A tryptophan on a loop is the most distinctive residue of this site, which lies on the VRR-NUC domain-containing protein of an uncultured Caudovirales phage. Around it are a greasy patch built from strands and a helix that offers both charged and small residues. The binder is a 69-residue miniprotein. All structures and outcomes here are computed: the complexes were predicted, and binding was judged from how those predicted interfaces scored, not from experiment.

Target sequence: MHQFIHVRVPVGKRLPMTVSEKIFQDQVIKVARMQQWLVFHASPSSPRPGVWRSDGNGFPDLVLVSTSVPSRGVIFCELKTAEGKLSAEQEKYARCLINAGIEYHLWRPRDLDAIAARLGRQAKIQ

Starting binder: DRQATVRLERTPDGKSTIFSHEAEDENGKRFSMRQEMPNEVAEAMAPVLKTRASSFQVLPGSIQFVLRL

The predicted pose of the binder on its target:
Amino acid sequence: MHQFIHVRVPVGKRLPMTVSEKIFQDQVIKVARMQQWLVFHASPSSPRPGVWRSDGNGFPDLVLVSTSVPSRGVIFCELKTAEGKLSAEQEKYARCLINAGIEYHLWRPRDLDAIAARLGRQAKIQ
Amino acid sequence: DRQATVRLERTPDGKSTIFSHEAEDENGKRFSMRQEMPNEVAEAMAPVLKTRASSFQVLPGSIQFVLRL
Repeated sequence: MHQFIHVRVPVGKRLPMTVSEKIFQDQVIKVARMQQWLVFHASPSSPRPGVWRSDGNGFPDLVLVSTSVPSRGVIFCELKTAEGKLSAEQEKYARCLINAGIEYHLWRPRDLDAIAARLGRQAKIQ
Repeated sequence: DRQATVRLERTPDGKSTIFSHEAEDENGKRFSMRQEMPNEVAEAMAPVLKTRASSFQVLPGSIQFVLRL
């Protein structure tokens, strides 16, 4: 049994990169599900229950679909840490979506309040 | 102007939908991608894509959209 001592980060020194993209993804998915969005989650990493495999082809991390409040529509989004970058494939796909008028977001942890507002029951298609 | 082609195609076993996308970059180089997704998600996306697409075509087991700038 590994007895690694957990090094606690003091309050006020939380590092977004150490609690990383996965925690941010889980926060966004939790908010979306609590607000009754259908969530499609794709990942180029090993799949988990509820996560679909992606071939690393630039498809966004999430597609969020509101069937319960149709006026909220469909959102494609990438979730990155503050330091994360879009790949060339991700950027091309995002540009195609944006130019076609399809709602696309690159979201980072600093956007969490805006995310909650957009996913709320009174939000409308942008 | 560039355009993209999006296709939602039911898998042969009917258990999921393949979302596929073909487009050209600003240099005219083509790129493509495919993503398998639950039927429920694809079915919910189709009406939104229909309202955004410049045209669409219904085929056996699939629907294809043309998205333009």

The tryptophan is the target's Trp52. In the starting model, the binder's Ser16, Glu36 and Pro38 packed against it. The binder's helix 1 covered target residues Leu38, Phe40, Val65, Val74 and Phe76, while its strands 2 and 3 faced Phe59 and the helix carrying Lys92, Tyr93, Arg95 and Cys96.

The first design combined two changes, Phe31 to Leu and Val41 to Ile. It was predicted to improve binding, and it became the best design so far. On strand 3, Phe31 had packed on the target's Lys92, whereas Leu31 packed on Cys96. On helix 1, residue 41 kept its contact with Phe40 and added Leu38, plausibly because Ile is slightly larger than Val. The binder's Asp25 lost a salt bridge with Lys92 along the way. The two changes were not separated, so neither can claim the gain.

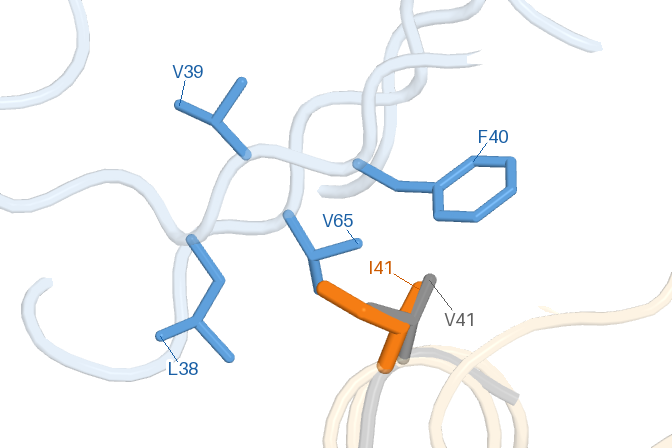
Val41 to Ile on the binder, with the old side chain in gray, the new one in orange and target residues Leu38, Val39, Phe40 and Val65 in blue. The close-ups each come from a single predicted structure, whose polar contacts are dashed; the discussion ignores those that don't recur across predictions.

From there, one design took Leu31 to Ile, Glu36 to Asp and Ile41 to Val. It ranked lower, so the best design so far stood. Val41 still packed on Leu38 and Phe40, and Ile31 kept Cys96 while adding Lys92. The visible loss was at position 36 on strand 3, where Glu had packed on Trp52 and Asp made only slight contact with Phe40. The shorter side chain may simply reach less far.

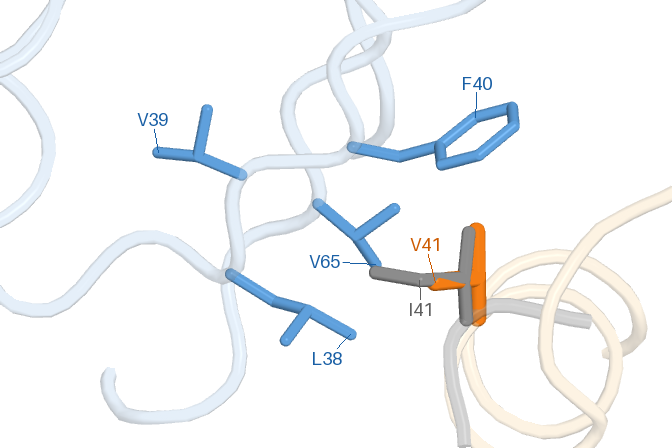
Ile41 to Val on the binder, beside target residues Leu38, Val39, Phe40 and Val65.

Ala23 to Val and Gln35 to His were tried together, and this design also ranked lower and was dropped. Val23, on strand 2, gained packing on the target's Cys96. On strand 3, Gln35 had packed on Phe40 and Phe59 and its side chain had hydrogen-bonded to the backbone of Arg53; His35 kept only Phe59. Ser16 also came away from Trp52. The lost hydrogen bond may have mattered, but the pair leaves that open.

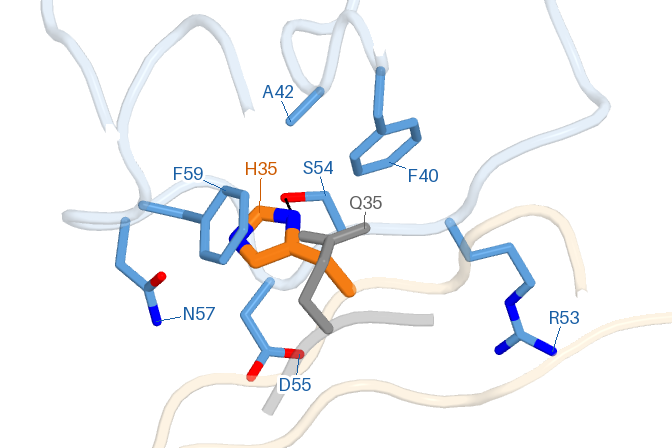
Gln35 to His on the binder, beside target residues Phe40, Ala42, Arg53, Ser54, Asp55, Asn57 and Phe59.

At the binder's far end, Arg68 became Leu and Leu69 became Phe. The ranking was essentially unchanged, and the design was not carried forward. Arg68 had only grazed the target's Ala100, and Leu68 did not touch the target. Phe69 kept the packing on Asn99 and added Ala100, perhaps through its larger ring. That extra contact brought no predicted benefit.

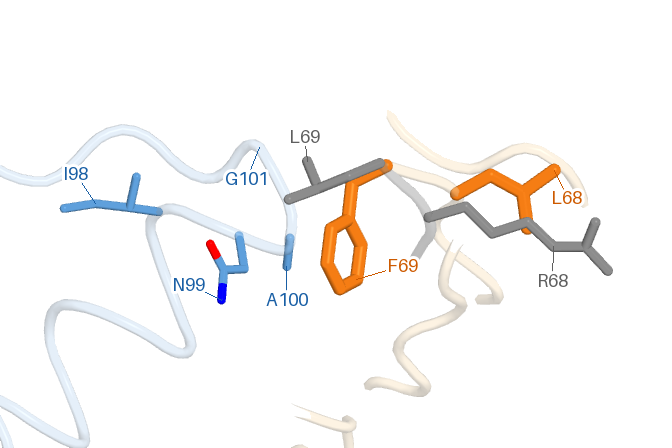
Leu69 to Phe and Arg68 to Leu on the binder, beside target residues Ile98, Asn99, Ala100 and Gly101.

Another design paired Glu36 to Ala with Val48 to Glu. It was predicted to impair binding severely, and the best design so far was kept. Ala36 still packed on Trp52. On helix 1, Val48 had packed on the target's Gly73 and Val74, and Glu48 kept only Val74. Setting a charge against a greasy valine is a likely cost, though the contacts alone hardly account for so large a drop.

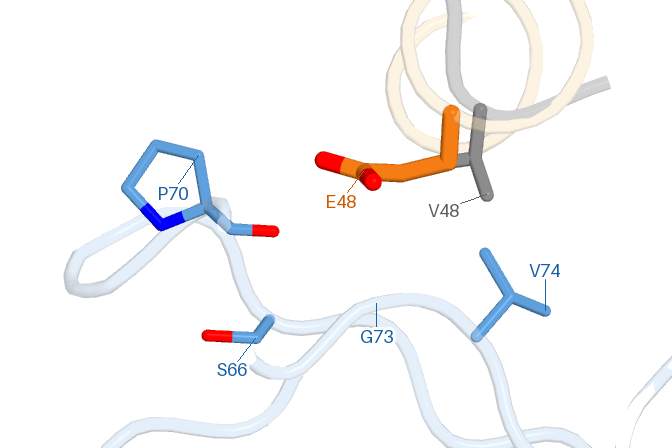
Val48 to Glu on the binder, beside target residues Ser66, Pro70, Gly73 and Val74.

Three changes then came together: His21 to Leu, Gln35 to His and Gln64 to Glu. This design ranked far higher and became the best design so far. On strand 2, His21 had packed on Cys96 alone, while Leu21 reached Cys96, Leu97, Ala100 and Ile102, a mostly greasy surface that suits an uncharged, oily side chain. His35 gave up the hydrogen bond to Arg53's backbone, but packed on Phe40, Trp52, Ser54 and Phe59. Residue 64 touched nothing before or after. The same Gln35 to His change had sat in a lower-ranked design earlier, so its value seems to depend on its companions.

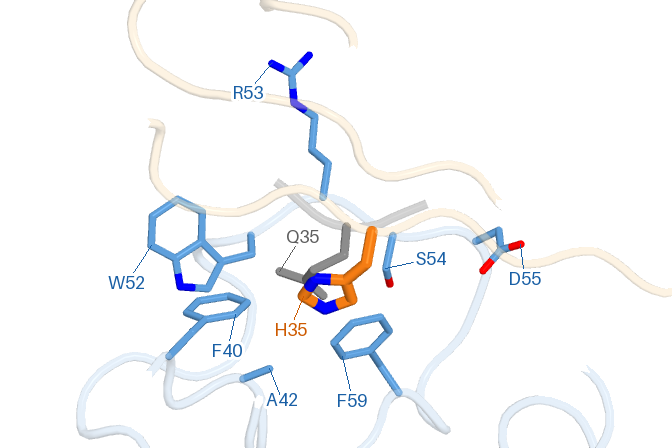
Gln35 to His on the binder, beside target residues Phe40, Ala42, Trp52, Arg53, Ser54, Asp55 and Phe59.

With Glu36 to Met and Leu67 to Asn, the design ranked lower and was set aside. By now Glu36 packed on Trp52 and Arg53, formed a salt bridge with Arg53, and hydrogen-bonded to that residue's backbone through both its own backbone and its side chain. Met36 kept the packing and the backbone-to-backbone bond but, being uncharged, lost the salt bridge. Asn67, on strand 5, gave up Leu67's packing on Ile102. Either loss could have contributed.

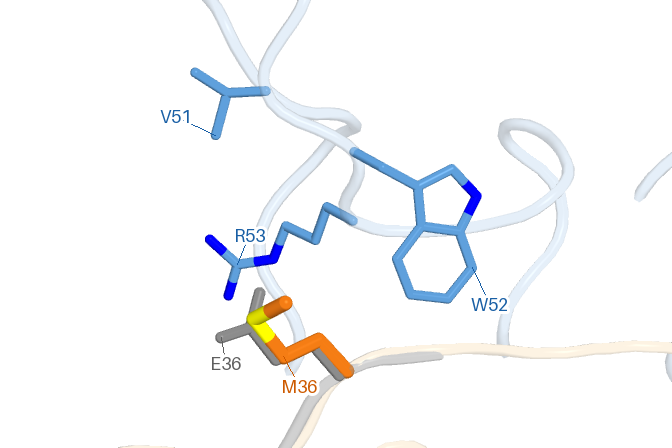
Glu36 to Met on the binder, beside target residues Val51, Trp52 and Arg53.

Arg2 to Lys and Arg34 to Glu left the ranking about where it was, and the best design so far did not change. Lys2, on a loop, lost Arg2's hydrogen bond to the target's Asn99. Arg34, on strand 3, had packed on Asp55 and hydrogen-bonded to it through its backbone; Glu34 lost all of that and only brushed Tyr93. Why such losses cost so little in the prediction is not clear from the contacts.

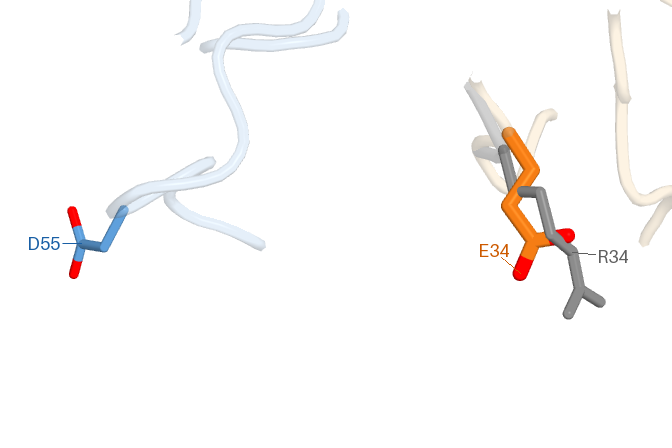
Arg34 to Glu on the binder, beside target residue Asp55.

Glu40 to Gln and Met45 to Glu, both on helix 1, made a design that ranked far lower and was rejected. Glu40 had packed on the target's Leu38, and Met45 on Val74 and Phe76. The model could not place this variant reliably, so its new contacts are unknown. A charge at position 45, facing greasy residues, is a reasonable suspect.

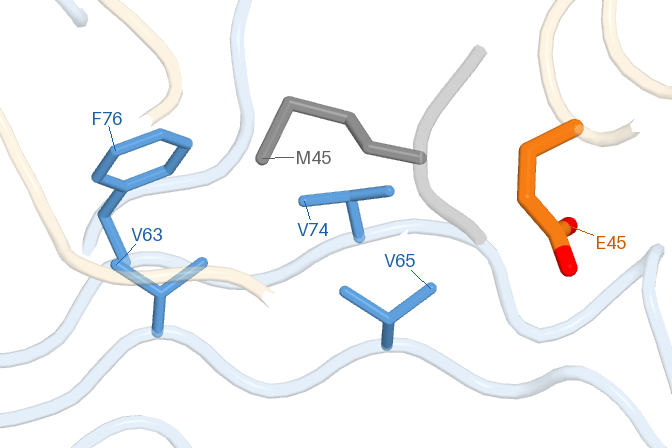
Met45 to Glu on the binder, with the variant laid onto the earlier design's pose, beside target residues Val63, Val65, Val74 and Phe76.

Ala4 to Glu and Asp25 to Met gave a design that ranked lower, and it was not kept. Glu4, on strand 1, still packed on Ala100 and added Asn99. Asp25, on strand 2, had formed a salt bridge with the target's Arg95; Met25, with no charge to offer, merely grazed Arg95 and Asn99. Leu21 also lost Ala100 and Ile102, so the damage was not confined to the changed positions.

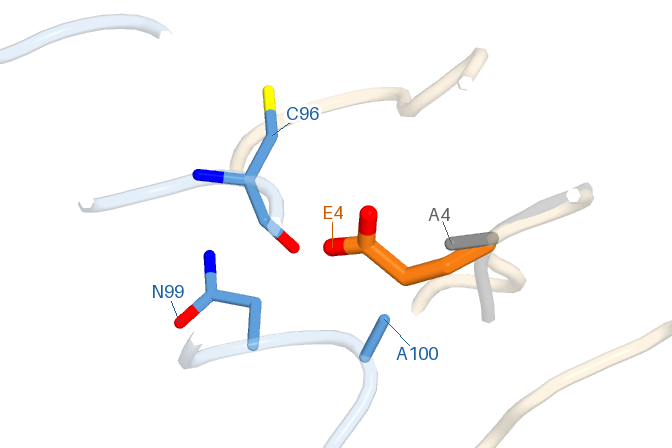
Ala4 to Glu on the binder, with the old binder laid onto the new pose, beside target residues Cys96, Asn99 and Ala100.

Val6 to Ala and Pro38 to Ile were predicted to impair binding severely, and the best design so far stayed in place. Val6, on strand 1, had made slight contact with Ile102, and Pro38, on the loop before helix 1, had packed on Phe40 and Trp52. The binder settled in a different pose, where Ile38 touched nothing on the target. The contacts do not show which change moved it.

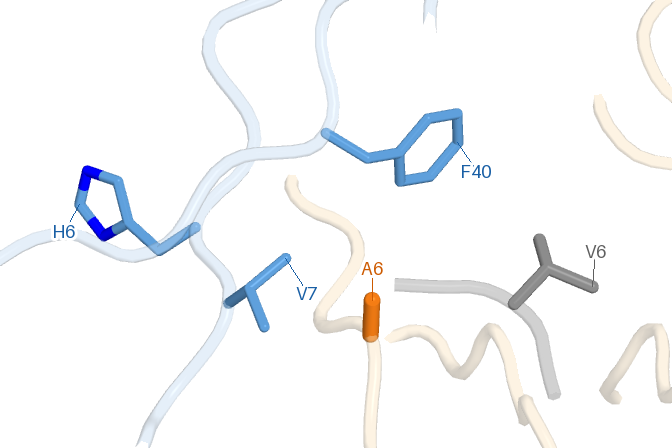
Val6 to Ala on the binder, with the old binder laid onto the new pose, beside target residues His6, Val7 and Phe40.

Ala4 to Val, Asp25 to Glu and Met37 to Arg formed a design that ranked far lower and went no further. Ala4 had packed on Ala100, Asp25 had paired with Arg95, and Met37, on strand 3, had packed on Phe40. No trustworthy placement came out of the prediction, so the new contacts cannot be read. Putting a positive charge where Met met an aromatic ring may have hurt.

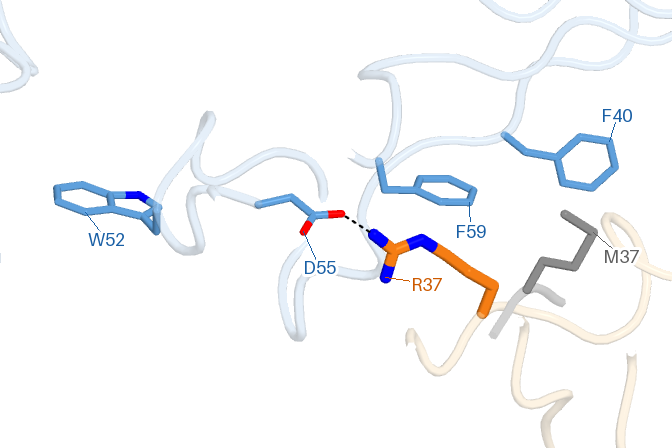
Met37 to Arg on the binder, beside target residues Phe40, Trp52, Asp55 and Phe59.

Glu36 to Lys, Ile41 to Val and Met45 to Phe were combined in a design that ranked lower and was discarded. Val41 still packed on Leu38 and Phe40, and Phe45 still packed on Val74 and Phe76. Lys36, however, lost every contact with Trp52 and Arg53 and just touched Phe40. Lys and the target's Arg53 are both positive, which probably disfavors the swap.

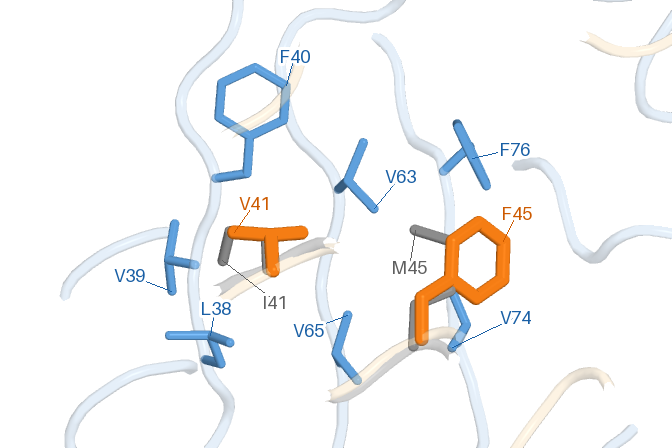
Ile41 to Val and Met45 to Phe on the binder, beside target residues Leu38, Val39, Phe40, Val63, Val65, Val74 and Phe76.

Met37 to Glu, Pro38 to Lys and Leu69 to Glu produced a design that ranked far lower, leaving the best design so far untouched. These residues had packed on Phe40, on Phe40 and Trp52, and on Asn99, respectively. Again the model gave no dependable position for the binder. Three charges replacing three uncharged side chains is the likely problem, though not one that can be pinned to a single position.

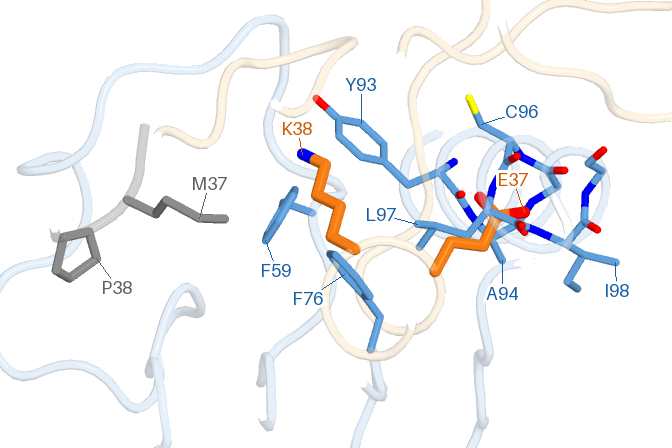
Met37 to Glu and Pro38 to Lys on the binder, with the variant laid onto the earlier design's pose, beside target residues Phe59, Phe76, Tyr93, Ala94, Arg95, Cys96, Leu97, Ile98 and Asn99.

Leu21 to Phe, His35 to Leu and Met37 to Ile kept everything uncharged, yet this design ranked far lower and was dropped. Phe21 packed on Tyr93 and Cys96 but lost Leu97, Ala100 and Ile102. Leu35 kept only Phe59 of His35's four partners, while Ile37 still packed on Phe40. The whole binder shifted, perhaps because the bulkier Phe fitted poorly.

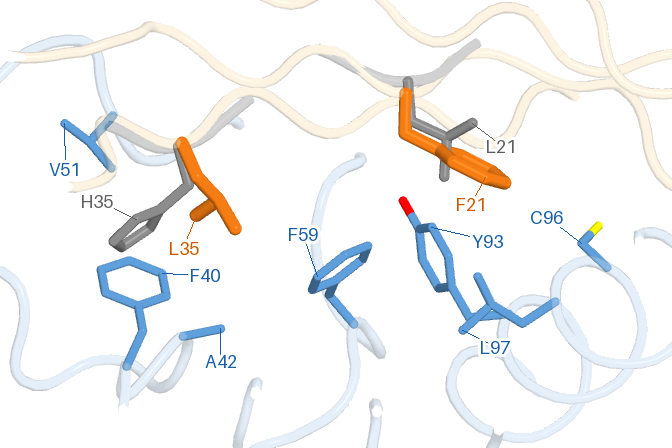
His35 to Leu and Leu21 to Phe on the binder, with the old binder laid onto the new pose, beside target residues Phe40, Ala42, Val51, Phe59, Tyr93, Cys96 and Leu97.

Leu21 to Phe was also paired with Glu36 to Leu. That design too ranked far lower, and it was not adopted. Here Phe21 lost only Ile102, but Leu36 gave up the salt bridge, the hydrogen bonds and the packing on Trp52 and Arg53. An uncharged Leu cannot pair with Arg53, which may explain part of the drop.

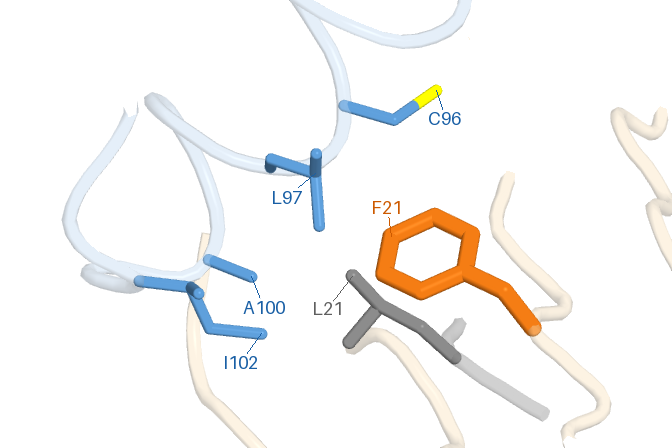
Leu21 to Phe on the binder, beside target residues Cys96, Leu97, Ala100 and Ile102.

Glu24 to Ala and Arg34 to Phe ranked about level with the best design so far and did not replace it. Residue 24, on strand 2, only grazed Asn99 either way. Phe34 kept the packing and backbone hydrogen bonds to Asp55 and added packing on Arg53 and Ser54. Meanwhile, Glu36 lost its salt bridge with Arg53, which may have offset the gain.

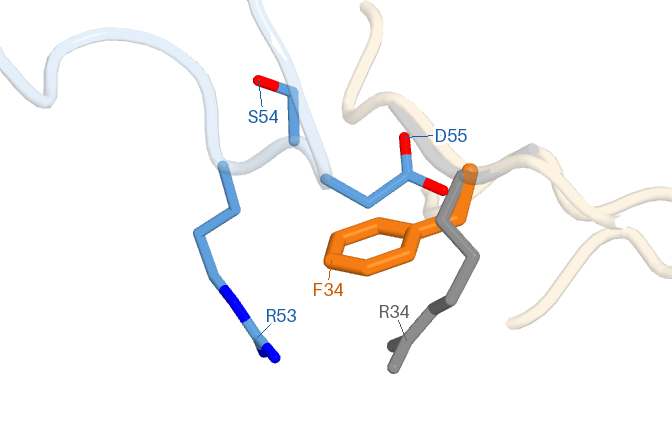
Arg34 to Phe on the binder, beside target residues Arg53, Ser54 and Asp55.

The overall best was therefore the design with Leu21, His35 and Glu64 added to Leu31 and Ile41. It ranked far higher than the starting binder, with a confidently predicted interface.

Final binder: DRQATVRLERTPDGKSTIFSLEAEDENGKRLSMRHEMPNEIAEAMAPVLKTRASSFQVLPGSIEFVLRL

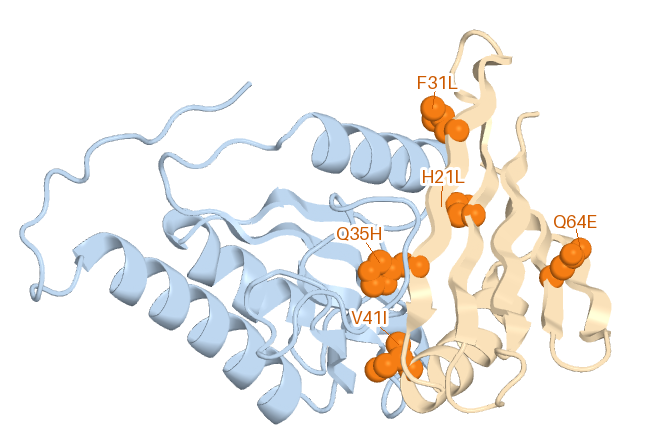
The whole final complex, with the target in pale blue, the binder in pale orange and the side chains that differ from the start as orange spheres.

For this target, the predictions favor a binder whose helix 1 stays greasy where it meets Leu38, Phe40, Val74 and Phe76. Ile41 and Met45 did that job, and Phe45 kept the same contacts. Designs with Glu at 45 or 48 fell far, so charge there is best avoided. Met37 and Pro38 also look worth keeping against Phe40 and Trp52, since every design that changed either ranked far lower, always alongside other changes. On strand 2, position 21 seems to want a medium-sized oily residue: Leu came in with the large gain, and both designs with Phe fell far. Beside Trp52 and Arg53, Glu36 seems best left alone, as Asp, Ala, Met, Lys and Leu all appeared in lower-ranked designs, though never by themselves. An acid at 25 can pair with Arg95, and Asp is the safer choice on this evidence. His35 suits the Phe40, Trp52 and Phe59 surface in the final setting, but not in every one. Position 34 tolerated both Glu and Phe, which makes it a freer place to explore.